Designing a nanobody against a Rhynchospora ubiquitin-like domain-containing protein

Target sequence: MKIFVKTLYGKVLEFESTDTETIAHIKAKVHDKEDIPPDQQRFIFRGVQLQDDMTIADYGIPNESTIILVLRLQGGGPGE

Starting nanobody, numbered sequentially rather than by an antibody scheme: QVQLVESGGGLVQAGGSLRLSCAASGSSVSGVVNGWYRQAPGKQRELVAAIYDDDDIEYADSVKGRFTLSRDNAKNTVYLQMNSLKPEDTAVYYCNVIDDDQYWGQGTQVTVSS

Co-folded model of the target and the binder:
């Protein structure tokens, strides 16, 4: 299946994925392409933050869906 | 048909206060991600404050303790209370809503003079 990650600046990244892929693994793929650490990445789908240890299937994300990438603020993220 | 209209910007002296409003139509602000961003001339747009679907709120380090984000669900409006304003806060301020896509307002100018 195909998943898109779109930045707030309009850049669209395309990834091949499966229903069992974790959100953390998709963030690692974004890291490989954009050099953005996974702990700075927030994924938003249908207005909801996606949790790292959940899967595509857990959120019911359809094929060819777009996830919005929001970067965490330095010093403002969870546990910082 | 989602529309966001920012208001409350203006010219203010350093140490002053402004309250920005972002009125939404065509989408609810409740339970979704809202953000305030700013862009100074010649700089990239930066996140200032965000509220998430679980009501968690983040602030940029440069505005922590001075800016307060709030959401009025009955008025479908998000606010940014800006206190102790500094000249470096001068920028165009944009609100956004992230639901099925990302939506932006047209921006409101804030100018802080010394």
């Amino acid at each position: 299946m195909k998943i898109f990650v779109k930045t707030l600046y309009g850049k669209v990244l395309e990834f091949e994925s499966t229903d069992t892929e974790t959100i953390a693994h998709i963030k690692a793929k974004v890291h490989d392409k954009e050099d953005i650490p996974p702990d700075q990445q927030r994924f938003i789908f249908r207005g909801v933050q996606l949790q790292d240890d959940m899967t595509i299937a857990d959120y019911g994300i359809p094929n060819e869906s777009t996830i919005i990438l929001v970067l965490r603020l330095q010093g403002g993220g969870p546990g910082e | 048909q989602v529309q966001l209209v920012e208001s409350g910007g203006g010219l203010v002296q350093a140490g002053g206060s402004l309250r920005l409003s972002c009125a939404a139509s065509g989408s609810s602000v409740s339970g979704v991600v809202n953000g305030w961003y700013r862009q100074a001339p010649g700089k990239q747009r930066e996140l200032v404050a965000a509220i998430y679907d679980d009501d968690d709120i983040e602030y940029a380090d440069s505005v922590k303790g001075r800016f307060t984000l709030s959401r009025d669900n009955a008025k479908n409006t998000v606010y940014l209370q800006m206190n102790s304003l500094k000249p470096e806060d001068t920028a165009v301020y944009y609100c956004n809503v992230i639901d099925d896509d990302q939506y932006w307002g047209q921006g409101t100018q804030v100018t802080v003079s010394s």

All structures and changes in binding described here are computed predictions, not laboratory measurements.

1. What happens when D53A+D54S removes two negative charges from the binder's CDR2 loop? Predicted binding is reduced. In the starting design, D53 rests against target V48 and hydrogen-bonds to the backbone of target Q49, a residue D54 only grazes. The variant cannot be placed reliably on the target, so the cause is unclear. The starting design remains the running best.

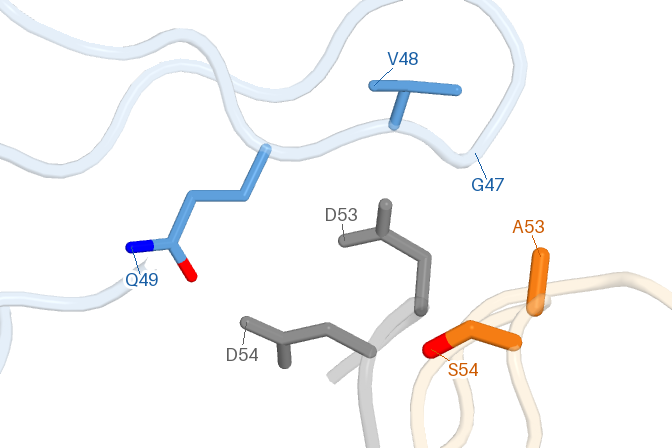
D53A+D54S near target G47, V48 and Q49, with old side chains gray, new ones orange and target residues blue. The close-ups each come from a single predicted structure, whose polar contacts are dashed; the text follows the consensus of the predictions, so the two can differ.

2. How does V33I+D53T fare, enlarging a CDR1 side chain and putting threonine in CDR2? It scores below the running best. Binder V33 originally sits against the hydrophobic target I44, where isoleucine might crowd the fit. With no dependable model of the complex, neither that idea nor the role of T53 can be checked.

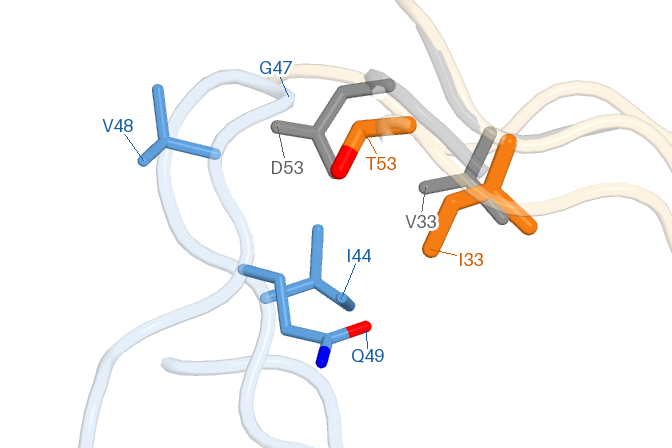
V33I+D53T beside target I44, G47, V48 and Q49.

3. What does D99T+Q102P do in CDR3? The predicted effect is positive, and this variant becomes the running best. T99 keeps the backbone hydrogen bonds that D99 makes with target R46 and G47. P102 gives up glutamine's hydrogen bond to the target T7 backbone but lies against target I68 as well as L8, and binder I98 now reaches L8 too. Proline's nonpolar ring may suit these hydrophobic residues while stiffening the loop, though neither mutation is tested alone.

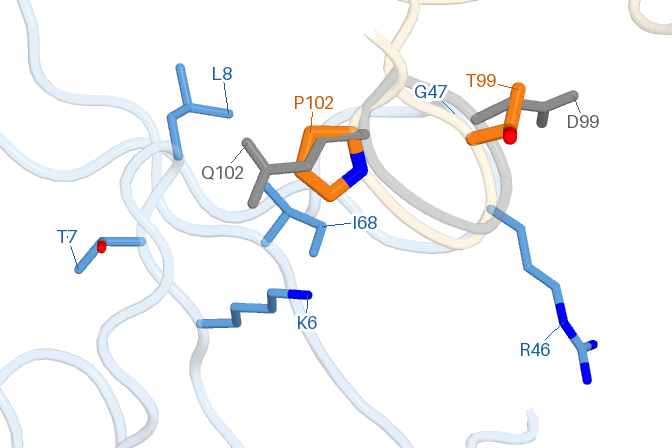
D99T+Q102P with target T7, L8, R46, G47 and I68.

4. How does the target respond to Y52E+D53G in CDR2? This pair scores below the running best. Binder Y52 lies against target R42 and Q49 and hydrogen-bonds to R42, whereas E52 forms a salt bridge with R42 and loses Q49. G53 makes no lasting contact, and binder V33 loses a backbone hydrogen bond with target G47. Binder E58 gains a salt bridge to target R72, but the new charge pairs may not make up for the aromatic ring.

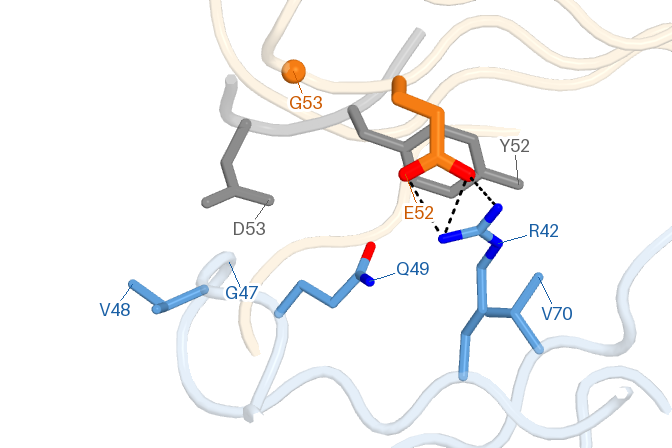
Y52E+D53G near target R42, G47, V48 and Q49.

5. What comes of D53N+I98Y+D100Y, which puts two tyrosines into CDR3? Predicted binding is sharply reduced. Binder I98 nestles among target L8, I44 and I68, while D100 only brushes target R46 and I68, and D53 meets target V48 and Q49. A large, polar-tipped ring may fit poorly at position 98, but the variant has no trustworthy placement to show this.

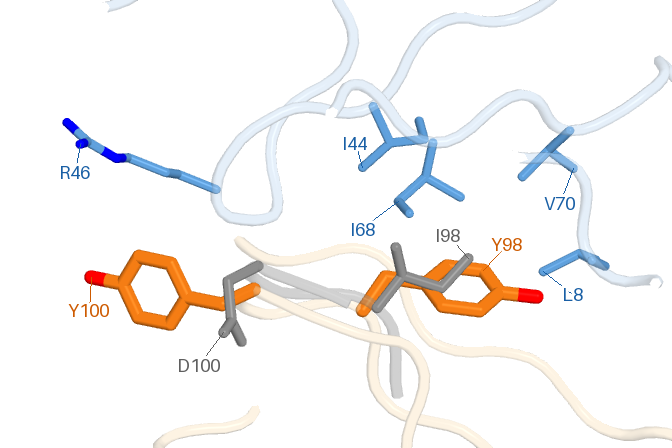
I98Y+D100Y with target L8, I44, R46 and I68.

6. What if V32T+P102Q adds a hydroxyl to CDR1 and returns glutamine to CDR3? The predicted effect is negative. Q102 recovers its hydrogen bond to the target T7 backbone, but proline's packing against target L8 and I68 disappears, as does binder I98's contact with L8. T32 sits more loosely on target G47 than valine does, and binder V33 loses its backbone bond there. Nonpolar packing may be worth more here than the regained hydrogen bond.

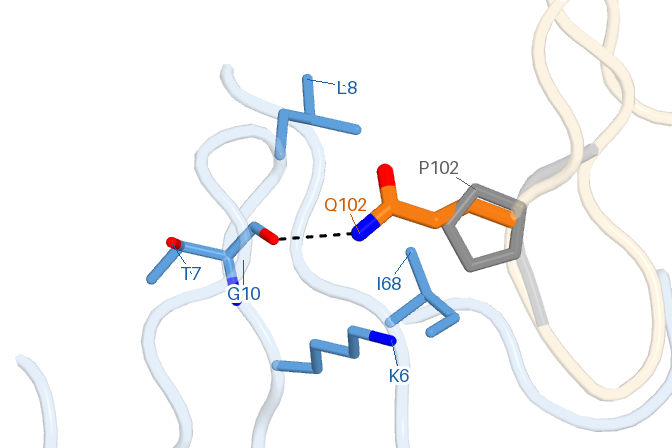
P102Q beside target T7, L8 and I68.

7. Where does D101V+P102W, a more hydrophobic CDR3, land? It scores below the running best. W102 adds target T7 and V70 to proline's partners, but V101 cannot keep aspartate's salt bridge with target K6. Binder T99 also loses its backbone bonds to target R46 and G47, and binder I98 leaves target L8. Despite some gains elsewhere, the extra coverage seems to come at the expense of the loop's anchors.

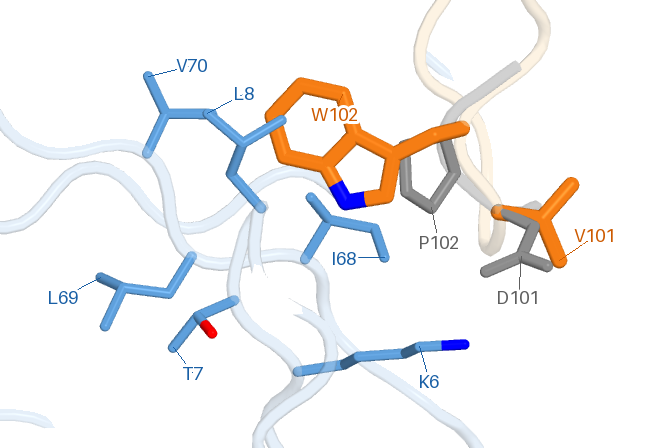
D101V+P102W with target K6, T7, L8, I68 and V70.

8. What follows from G31A+D53G, adding a methyl group in CDR1 and removing a side chain in CDR2? Predicted binding is improved, giving a new running best. A31, like glycine, only skims target G47 and V48, and G53 gives up aspartate's contacts with target V48 and Q49. Nearby, binder D56 gains a salt bridge with target R42 and a hydrogen bond to Q49. Binder Y52 reaches target V70 while losing its hydrogen bond to R42, and binder R45 loses one to target Y9. Glycine may let CDR2 settle differently, although variant 4 shows that D53G does not guarantee a gain.

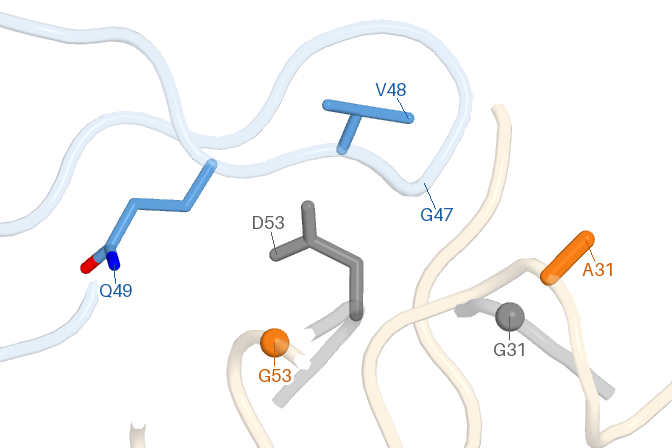
G31A+D53G near target G47, V48 and Q49.

9. How does A31D+D56H+P102L, with one mutation in each CDR, compare? It scores far below the running best. H56 loses aspartate's bonds to target R42 and Q49, L102 keeps target L8 but not I68, and D31 stays at the margin by target G47. Binder contacts with target V70 and the backbones of G47 and L73 also go, suggesting a widespread loosening.

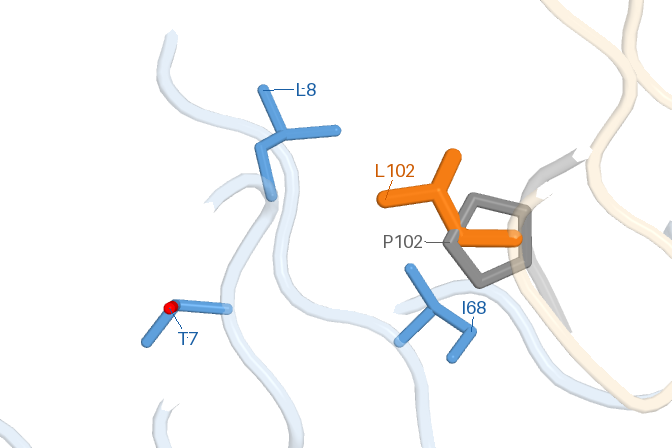
P102L beside target T7, L8 and I68.

10. What do three new rings, V33F+D100Y+D101H, bring? The predicted effect is strongly negative. The binder shifts on the target, and F33 meets target V70 in place of valine's partners, I44 and G47. Y100 gains a hydrogen bond to target R46, but H101 loses the salt bridge to target K6, and binder Y52 and D56 lose contacts with target R42. Phenylalanine may be too large for position 33, though its share cannot be separated out.

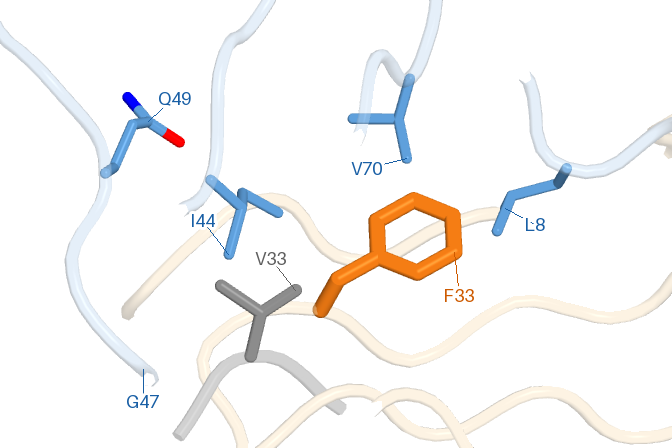
V33F with target I44, G47 and V70.

11. And V32F+D56L, which offers the target more nonpolar surface? Predicted binding is reduced. F32 keeps valine's contact with target G47 and adds R46, but L56 merely grazes target R42 and Q49, where aspartate makes a salt bridge and a hydrogen bond. Binder E58 trades its bond to the target L73 backbone for a salt bridge with R72. As in variant 9, the polar partners of position 56 appear to prefer aspartate.

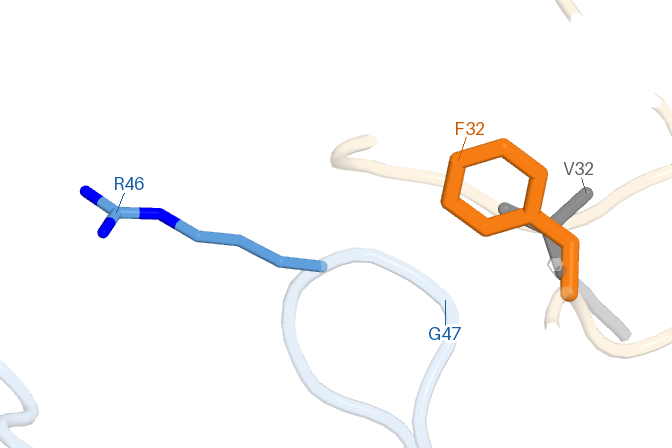
V32F beside target R46 and G47.

12. What is the effect of I98F+D101E, which enlarges two side chains while keeping their general character? The variant scores well below the running best. F98 retains isoleucine's contacts with target L8, I44 and I68 and adds V70. E101, although still negative, loses the salt bridge with target K6. Side-chain length and shape therefore seem to matter here, beyond charge or hydrophobicity alone.

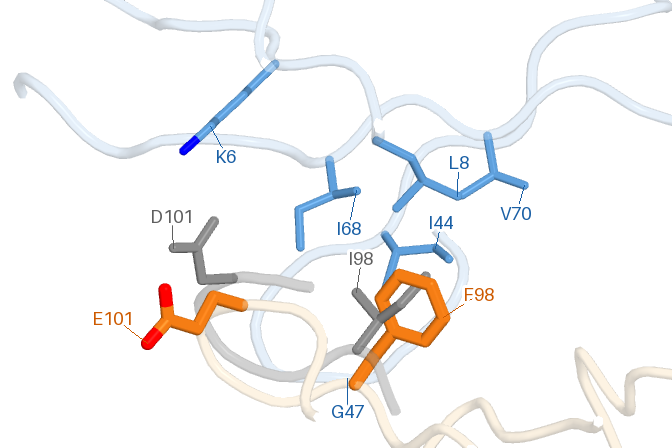
I98F+D101E with target K6, L8, I44, I68 and V70.

13. How are the two arginines of D56R+P102R received? Predicted binding is greatly reduced. Binder D56 pairs with target R42, where arginine would face a like charge, and binder P102 covers target L8 and I68, where a charge would be costly to bury. Both explanations are inferences, since the variant's position on the target is uncertain.

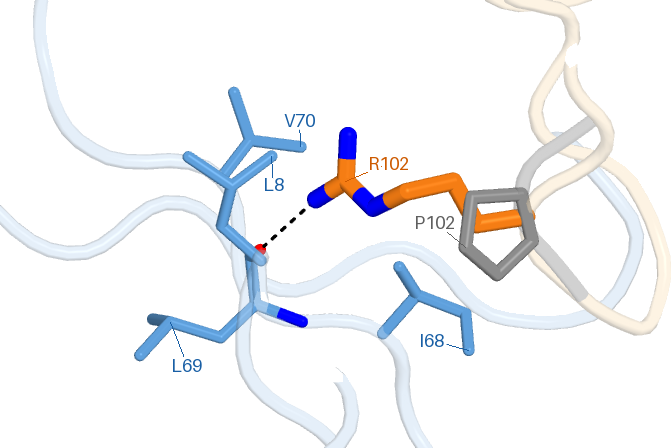
P102R near target L8, I68 and V70.

14. What about T99G+P102K in CDR3? Its predicted effect is markedly negative. In the running best, T99 bonds to target G47 backbone to backbone, and P102 rests on target L8 and I68. Adding glycine and removing proline could make the loop too flexible, and lysine may suit that nonpolar surface poorly, but no reliable complex emerges to confirm either.

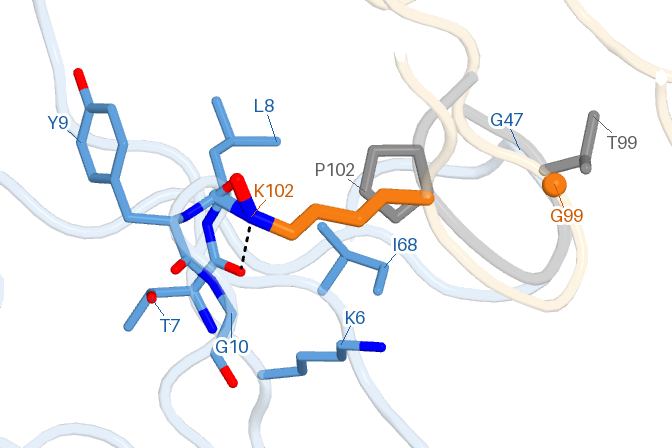
T99G+P102K with target K6, L8, G47 and I68.

15. What results when E58K+D100N reverses one charge and removes another? This variant scores far below the running best. Binder E58 forms a salt bridge with target R42, leans on target L73 and hydrogen-bonds to its backbone, whereas D100 hardly reaches target I68. Repulsion between K58 and R42 is a plausible cause, though the new contacts cannot be modelled with confidence.

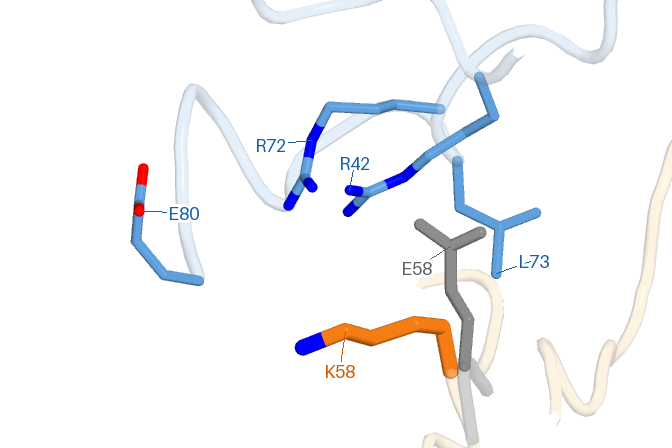
E58K near target R42, R72 and L73.

16. How does S28T+V32N+T99S turn out? It scores above the running best and takes its place. Position 28 makes no lasting contact before or after, N32 lies against target G47 as valine does, and S99 keeps threonine's backbone bond to G47. Binder V33 and D61 lose hydrogen bonds to the backbones of target G47 and G76, respectively. The contacts do not explain the gain.

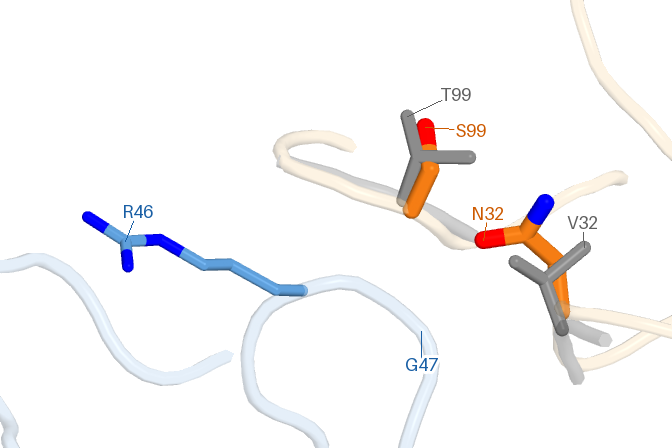
V32N+T99S beside target R46 and G47.

Variant 16 is the best overall, carrying S28T+G31A+V32N+D53G+D99S+Q102P relative to the start. Its predicted binding is greatly improved over the starting design, and its interface is modelled with moderate confidence.

Final sequence: QVQLVESGGGLVQAGGSLRLSCAASGSTVSANVNGWYRQAPGKQRELVAAIYGDDDIEYADSVKGRFTLSRDNAKNTVYLQMNSLKPEDTAVYYCNVISDDPYWGQGTQVTVSS

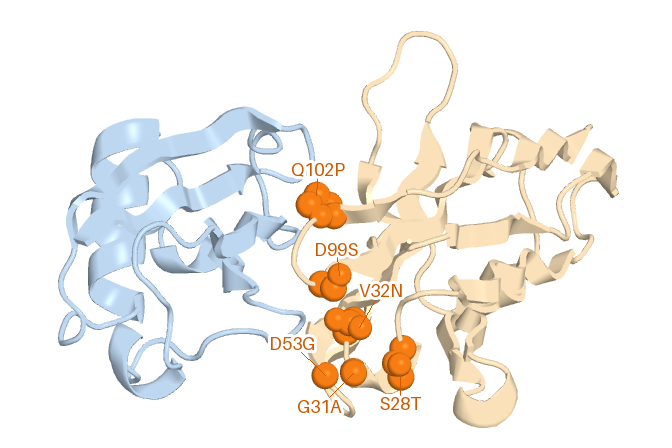
The final complex, with the target pale blue, the binder pale orange and side chains that differ from the start as orange spheres.

The predictions favor a binder that covers the target's hydrophobic patch of L8, I44, I68 and V70 with compact nonpolar side chains: V33, I98 and P102, supported by framework Y37 and W104. Binder Y52 lays an aromatic ring against target R42 and V70, and binder L47 meets target L73. Around the patch, they favor acidic residues, with D56 and E58 facing target R42 and D101 facing target K6. Binder N32 and the backbone of S99 hold target G47.

Variants fare worse when they put bulkier side chains at binder positions 33, 98 or 102, bring positive charge to 56, 58 or 102, or replace D101, even with glutamate. Because every variant combines mutations, these preferences are inferred from patterns. Together they point to a close-fitting nonpolar center with its surrounding salt bridges intact.